The target is an NTP transferase domain-containing protein from Halobacteria.

Target sequence: MCGGRGTRLGAPVEKPLVEVCGRPMLDHVVEALQQSRVETIYAVTSPHTPETRTRASNLELHCIDAPGDGYVSDLGYALDRVLRPVVTVVADLPLLLPDHVDAVVEAAEGGSLTVCVPVARKRSLGSSVDESLVFDYRGTPVCPAGLGVVGADSAQPDESATEHTDEATSEHTDDSDTDSTVYLTTDSRLALNVNRPTDIELAEGGCE

Starting antibody Fv, with the heavy and light chains each numbered sequentially: VH: EVQLQQSGAELVKPGASVKLSCTASGFKSKNNAIHWVKQRPEKGLEWIGRILIGSRETKYDPKFQDKATITADTSSNTAYLQLSSLTSEDTAVYYCAGSVLGSRYYWGQGTTLTVSS VL: DIQMTQSPASLSASVGETVTITCRASGNVYNALAWYQQKQGKSPQLLVYNANKLADGVPSRFSGSGSGTQYSLKINSLQPEDFGSYYCQHNFDPPSTFGGGTKLEIK

All structures and binding changes described here are computational predictions, not experimental observations.

For the first candidate, heavy Lys59→Val, the predicted outcome is essentially no change in affinity. The lysine, in CDR-H2, only grazes target Ser57 and Asn58, and valine makes no lasting contact. Elsewhere, heavy Arg50 gains a hydrogen bond to target Ser57, while light Asp93 loses its salt bridge with target Arg55. The lysine appears to contribute little, and the starting design stays in place.

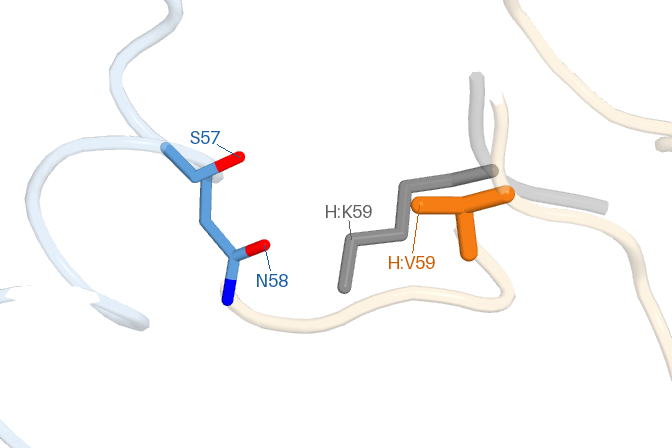
Heavy Lys59→Val beside target Ser57 and Asn58, with the old side chain in gray, the new one in orange and target residues in blue. Only one of the repeated predictions is pictured each time, with dashes for its possible hydrogen bonds; only those that persist from model to model count as bonds in the text.

Heavy Asn31→Ser/Ala33→Pro likely makes a far poorer binder than the starting design. In CDR-H1, Asn31 packs against target Thr40 and Ile41 and hydrogen-bonds to the Ile41 backbone, while Ala33 rests against target Glu60. The variant has no reliable modelled pose. Serine may be too short to keep the bond, or proline may distort the backbone, but the two effects cannot be separated.

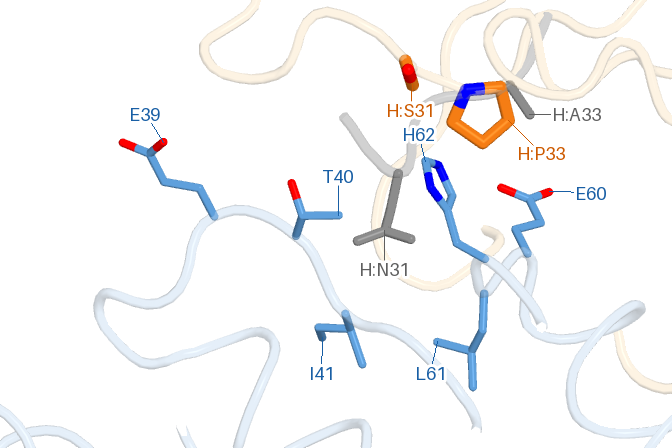
Heavy Asn31→Ser/Ala33→Pro, laid onto the earlier pose near target Thr40, Ile41 and Glu60.

With heavy Ala33→Trp applied alone, predicted binding is sharply reduced, and again no convincing complex forms. Alanine's methyl group sits against target Glu60, which also takes hydrogen bonds from heavy His35 and Ser99. A bulky indole probably leaves the glutamate no room among these partners.

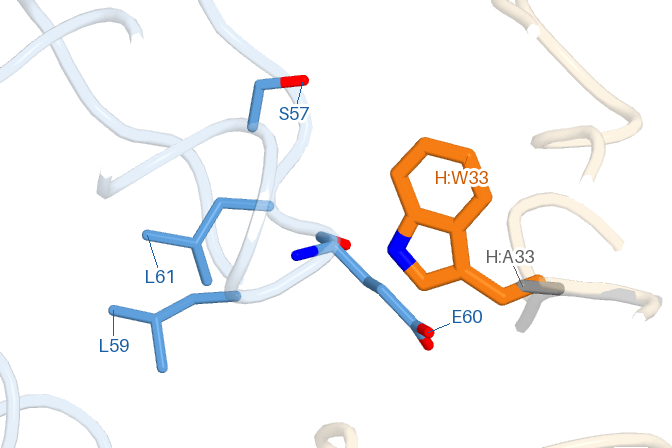
Heavy Ala33→Trp, laid onto the earlier pose near target Leu59, Glu60 and Leu61.

The heavy Ala33→Arg/Gly54→Met candidate performs far worse in the prediction than the starting design, with no dependable pose. Gly54, in CDR-H2, has no regular target contact to lose, though glycine may help shape its loop. Arginine would complement the charge of target Glu60, but it is much longer than alanine. Crowding would fit both this result and the tryptophan one, although the methionine may share the blame.

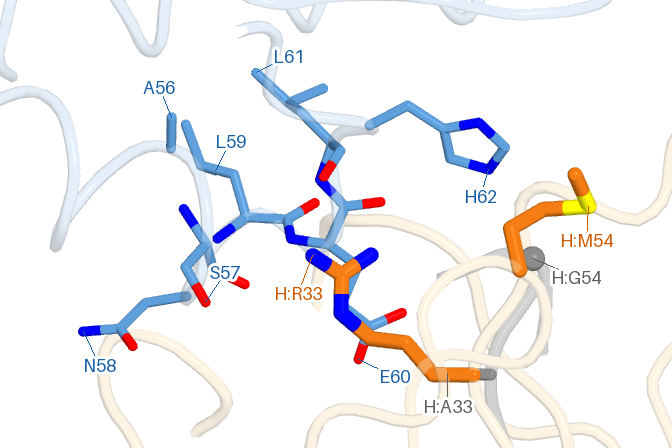
Heavy Ala33→Arg/Gly54→Met, laid onto the earlier pose near target Ser57, Glu60 and His62.

The binder is next changed by light Phe92→Tyr, and the computed result is stronger binding. Both rings in CDR-L3 lie against target Arg55, on a helix, and both residues hydrogen-bond to it through their backbone. The added hydroxyl finds no evident partner, so local contacts do not explain the gain, though light Lys53 now forms a salt bridge with target Glu31. This becomes the best design so far.

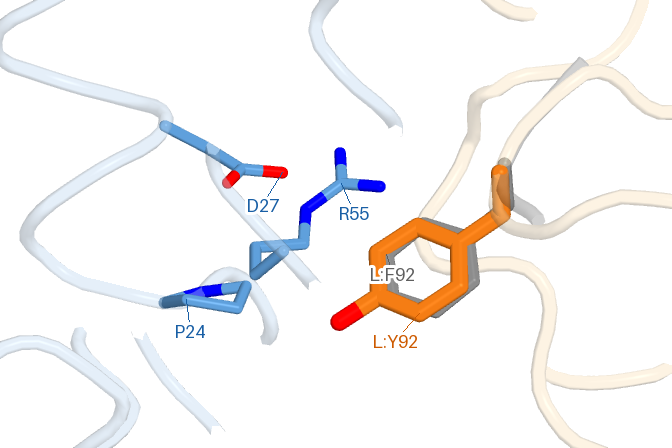
Light Phe92→Tyr with target Pro24, Asp27 and Arg55.

With heavy His35→Arg and light Tyr92→Glu together, predicted affinity falls far below the best design so far. The edits replace the histidine that hydrogen-bonds to target Glu60 and the ring that covers target Arg55. Each offers an opposite charge to its target neighbour, yet the variant cannot be placed with confidence. Charge pairing seemingly does not make up for a changed shape at one or both sites.

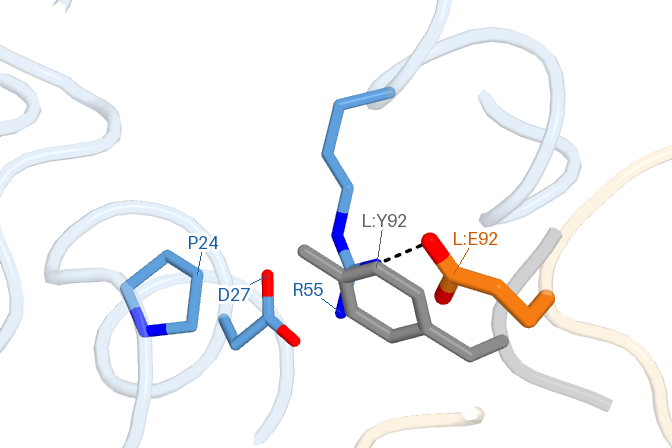
Light Tyr92→Glu with target Pro24, Asp27 and Arg55.

For heavy Leu52→Lys/Lys59→Ser/Ser99→Asn/Leu101→Trp, the predicted outcome is a large loss of affinity. Before the edits, Leu52 packs against target Glu60, Ser99 hydrogen-bonds to it, and Leu101 lies among target Gln34, Ile41 and Leu61; Lys59 is peripheral. No trustworthy pose remains afterwards. Enlarging several central side chains may overfill the interface, but no single edit can be held responsible.

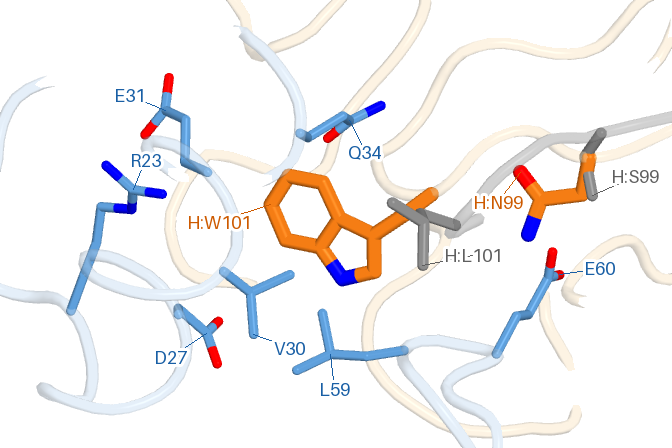
Heavy Leu101→Trp and Ser99→Asn, laid onto the earlier pose near target Val30, Gln34 and Glu60.

Heavy Leu101→Met/Gly102→Asn with light Lys53→Tyr/Tyr92→Gln is likely on par with the best design so far. In CDR-H3, Met101 keeps the packing against target Gln34 and Ile41, while Asn102 keeps the backbone bond to target Glu60 and adds packing there and on Leu59. Light Tyr53 trades the salt bridge with target Glu31 for a hydrogen bond, and light Gln92 swaps ring packing on target Arg55 for a side-chain hydrogen bond. Heavy Ser103 loses its bond to target Gln34. Gains and losses may cancel, and the edits are not kept.

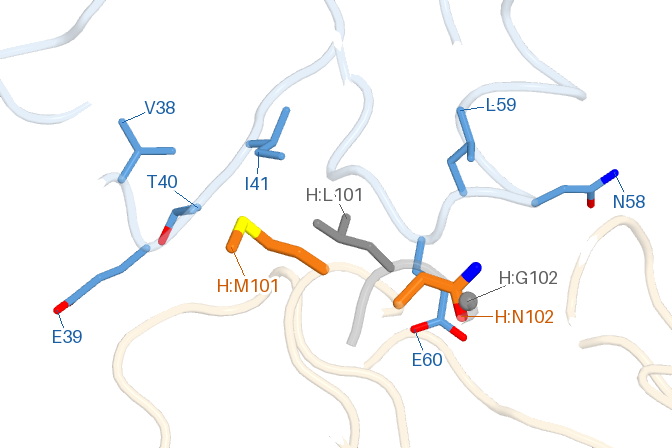
Heavy Leu101→Met/Gly102→Asn with target Thr40, Ile41, Leu59 and Glu60.

With heavy Lys30→Thr/Gly102→Ala applied, modelled binding is greatly enhanced. Lys30 by now only skims target Glu39 and Thr40, whereas threonine hydrogen-bonds to target His62, on a strand, through both backbone and side chain. Ala102 retains glycine's backbone bond to target Glu60 and adds a methyl group against Leu59 and Glu60, plausibly filling a small gap. The gain comes despite heavy His35 and Arg50 losing their bonds to target Glu60 and Ser57, respectively. Either edit could be responsible, and both are carried forward.

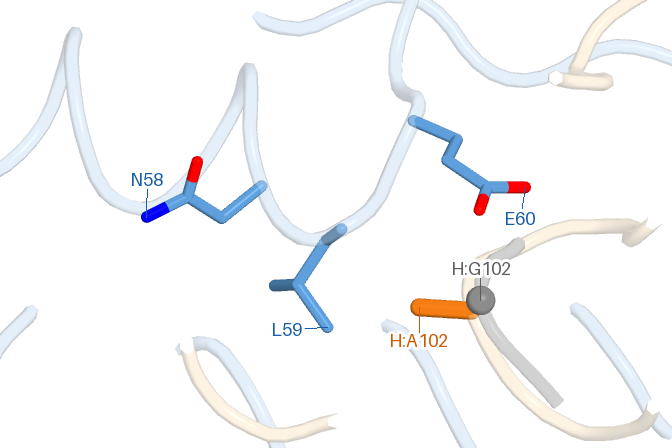
Heavy Gly102→Ala with target Asn58, Leu59 and Glu60.

The heavy Ser29→Tyr/Glu57→Tyr candidate is predicted to perform far worse than the best design so far. Ser29 hydrogen-bonds to the backbone of target Glu39; tyrosine instead bonds to the backbone of target Gln34 and packs against both residues. In CDR-H2, Glu57 gives up its hydrogen bond to target Ser57, and its replacement only brushes target Arg53. Heavy Thr30 and Asn31 also gain contacts, so the interactions alone do not account for so large a drop.

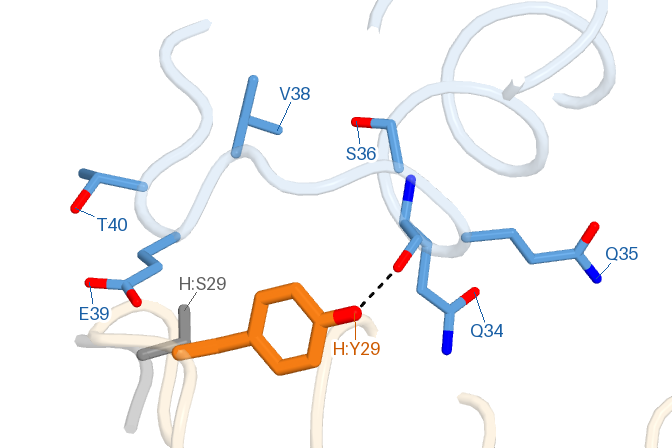
Heavy Ser29→Tyr with target Gln34, Glu39 and Thr40.

When the binder is changed by heavy Thr30→Leu/Leu52→Pro, there is no net effect on predicted binding. Leu30 exchanges threonine's bonds to target His62 for packing against His62 and Thr40, plus a backbone bond to Thr40. Pro52 loses leucine's packing on target Ser57 and Glu60, while heavy His35 and Arg50 recover their hydrogen bonds. Heavy position 30 thus seems to accept a nonpolar side chain, and Leu52 looks dispensable in this combination. Neither edit is kept.

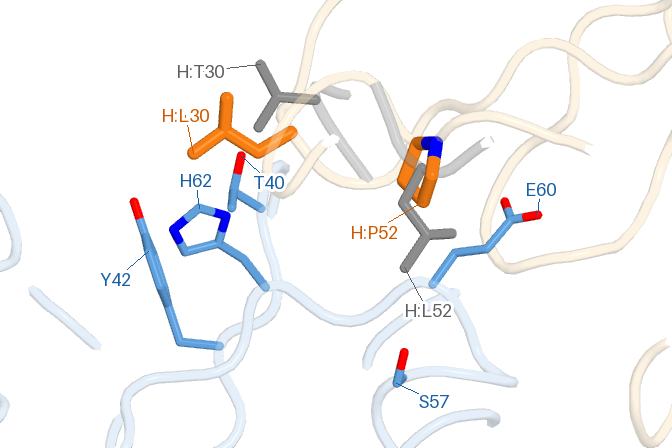
Heavy Thr30→Leu/Leu52→Pro with target Thr40, Ser57, Glu60 and His62.

Under heavy Asn32→Ala/Ser99→Lys/Ala102→Tyr and light Asp93→Glu, computed affinity is greatly diminished. Position 32 has little contact before or after. Lys99 turns serine's hydrogen bond to target Glu60 into a salt bridge, but Tyr102 leaves Glu60 for target Gln34 and Gln35. Light Glu93 merely packs against target Asn58, losing aspartate's bond to it and the salt bridge with Arg55. The pose shifts, and heavy Thr30 and Asn31 lose their bonds to target His62 and Ile41. The larger CDR-H3 side chains may be pushing the binder out of register.

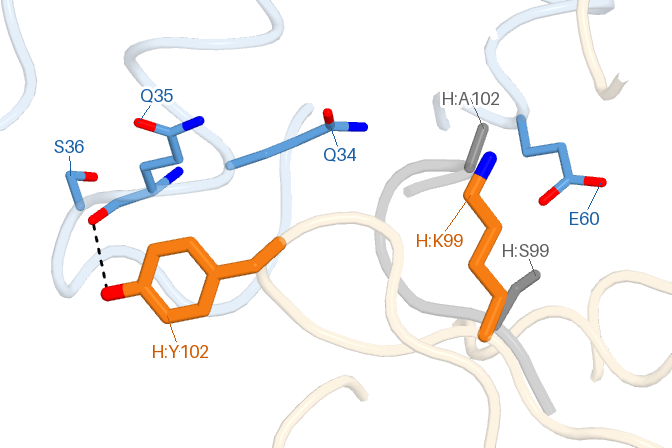
Heavy Ala102→Tyr/Ser99→Lys with target Gln34, Gln35 and Glu60, the old binder laid onto the new pose.

For heavy Thr30→Val with light Tyr30→Ser/Asn91→Ser/Asp93→Ser, the predicted outcome is a gain of affinity. Heavy Val30 drops the bonds to target His62 and packs against Ile41. Light Ser30 keeps a hydrogen bond to target Glu19 but gives up tyrosine's broad packing on that loop. Light Ser91, replacing a residue with no regular contact, grazes target Arg55 and Asn58, while light Ser93 loses aspartate's salt bridge and hydrogen bond to them.

The pose shifts here too: heavy His35 regains target Glu60, heavy Val100 packs against target Gln34, and heavy Leu101 moves from target Ile41 to Val30. Smaller light-chain residues may let CDR-H3 settle against the target helix, though no edit is tested alone. All four are carried forward.

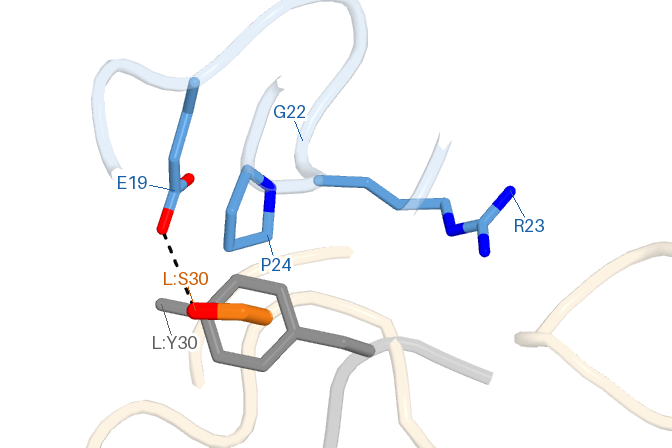
Light Tyr30→Ser with target Glu19, Gly22, Arg23 and Pro24.

Heavy Lys28→Asn with light Tyr92→Trp likely binds about as well as the best design so far. Lys28 hydrogen-bonds to the backbone of target Gln34, Ser36 and Val38, whereas the shorter asparagine only just reaches target Glu39. Trp92 preserves the packing and backbone bond at target Arg55 and extends onto Pro24. The larger ring may offset the lost bonds, or both edits may matter little. They are not kept.

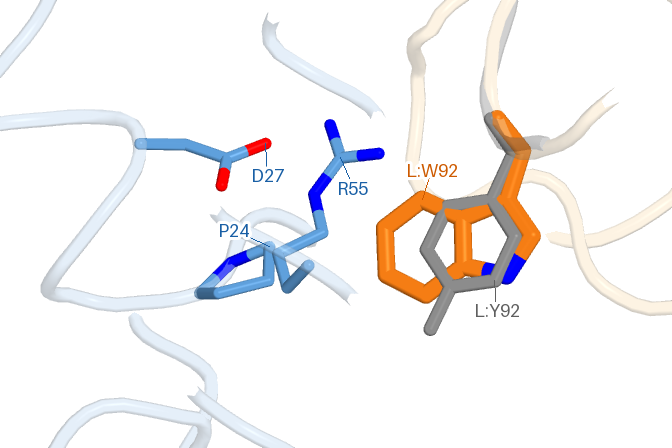
Light Tyr92→Trp with target Pro24, Asp27 and Arg55.

With heavy Ala102→Leu applied, modelled binding is reduced. Leucine packs against target Asp27 and Leu59, but alanine's packing and backbone bond to target Glu60 disappear. Its heavy-chain neighbours suffer too: Val100 loses target Gln34, and both the packing of Leu101 and the salt bridge of Arg104 with target Glu31 are gone. Glycine, alanine and asparagine all keep the bond to Glu60 while leucine and tyrosine do not, which suggests limited room. Alanine stays.

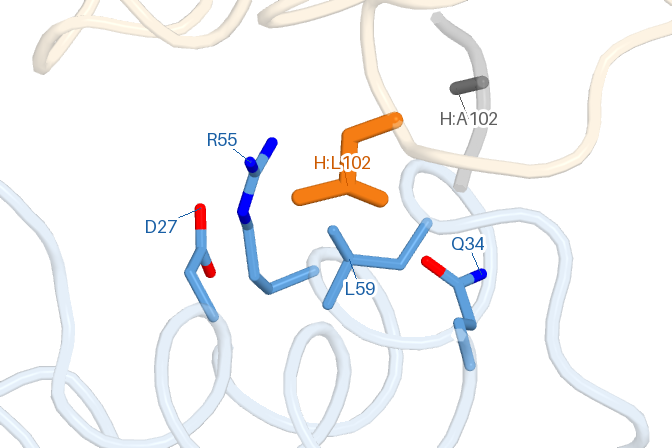
Heavy Ala102→Leu with target Asp27, Gln34 and Leu59, the old binder laid onto the new pose.

The heavy Ser29→Pro candidate is predicted to perform on par with the best design so far. In the current pose, serine makes only glancing contact with target Glu39 and Thr40, and proline packs against Glu39. That extra packing at the edge of the interface seems to add little, so serine remains.

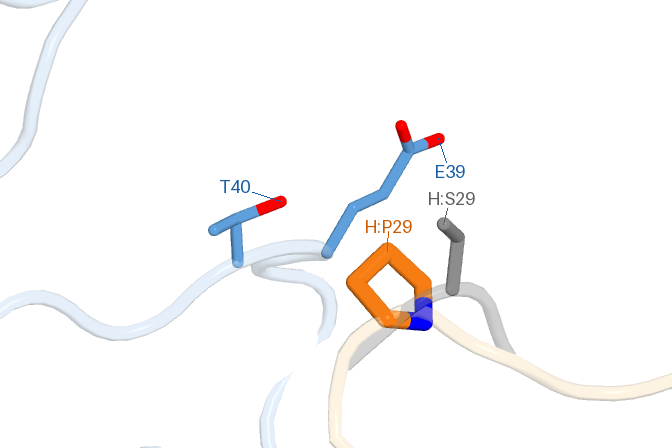
Heavy Ser29→Pro with target Glu39 and Thr40.

The best design overall carries heavy Lys30→Val/Gly102→Ala and light Tyr30→Ser/Asn91→Ser/Phe92→Tyr/Asp93→Ser. It has a confidently modelled interface and is predicted to bind far better than the starting design.

Final sequences: VH: EVQLQQSGAELVKPGASVKLSCTASGFKSVNNAIHWVKQRPEKGLEWIGRILIGSRETKYDPKFQDKATITADTSSNTAYLQLSSLTSEDTAVYYCAGSVLASRYYWGQGTTLTVSS VL: DIQMTQSPASLSASVGETVTITCRASGNVSNALAWYQQKQGKSPQLLVYNANKLADGVPSRFSGSGSGTQYSLKINSLQPEDFGSYYCQHSYSPPSTFGGGTKLEIK

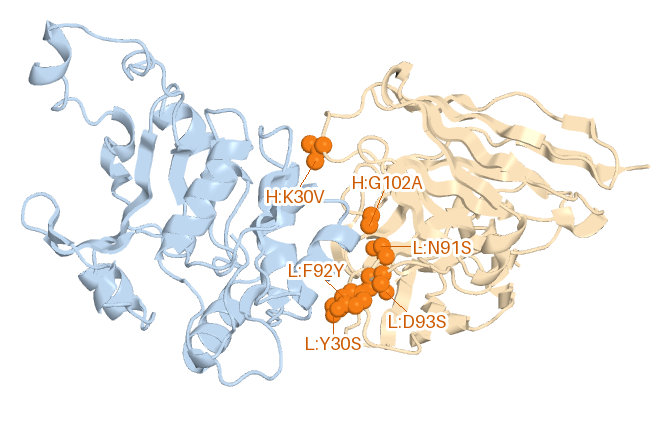
The final complex, with the target in pale blue, the binder in pale orange and side chains that differ from the start as orange spheres.

The predictions favor a close fit around target Glu60: alanine at heavy 33, hydrogen bonds from heavy His35 and Ser99, and a small residue at heavy 102 whose backbone can reach the glutamate. Nearby, the target helix bearing Val30, Glu31 and Gln34 takes aliphatic packing from heavy Val100 and Leu101 and a salt bridge from heavy Arg104. Along target Ile41 and His62, heavy Asn31 supplies hydrogen bonds, and heavy 30 accommodates threonine, valine or leucine.

On the light chain, the predictions favor tyrosine over phenylalanine at 92, against target Arg55, with tryptophan and glutamine tolerated in combination. Serines at light 30, 91 and 93 work as part of a set, with Ser30 bonding to target Glu19.

The main thing to avoid is bulk at heavy 33 or 102. Every candidate that introduces arginine or lysine around target Glu60 is also predicted to bind far worse, although each carries other edits. At this site, extra contacts or charge pairs appear to matter less than side chains that fit the space.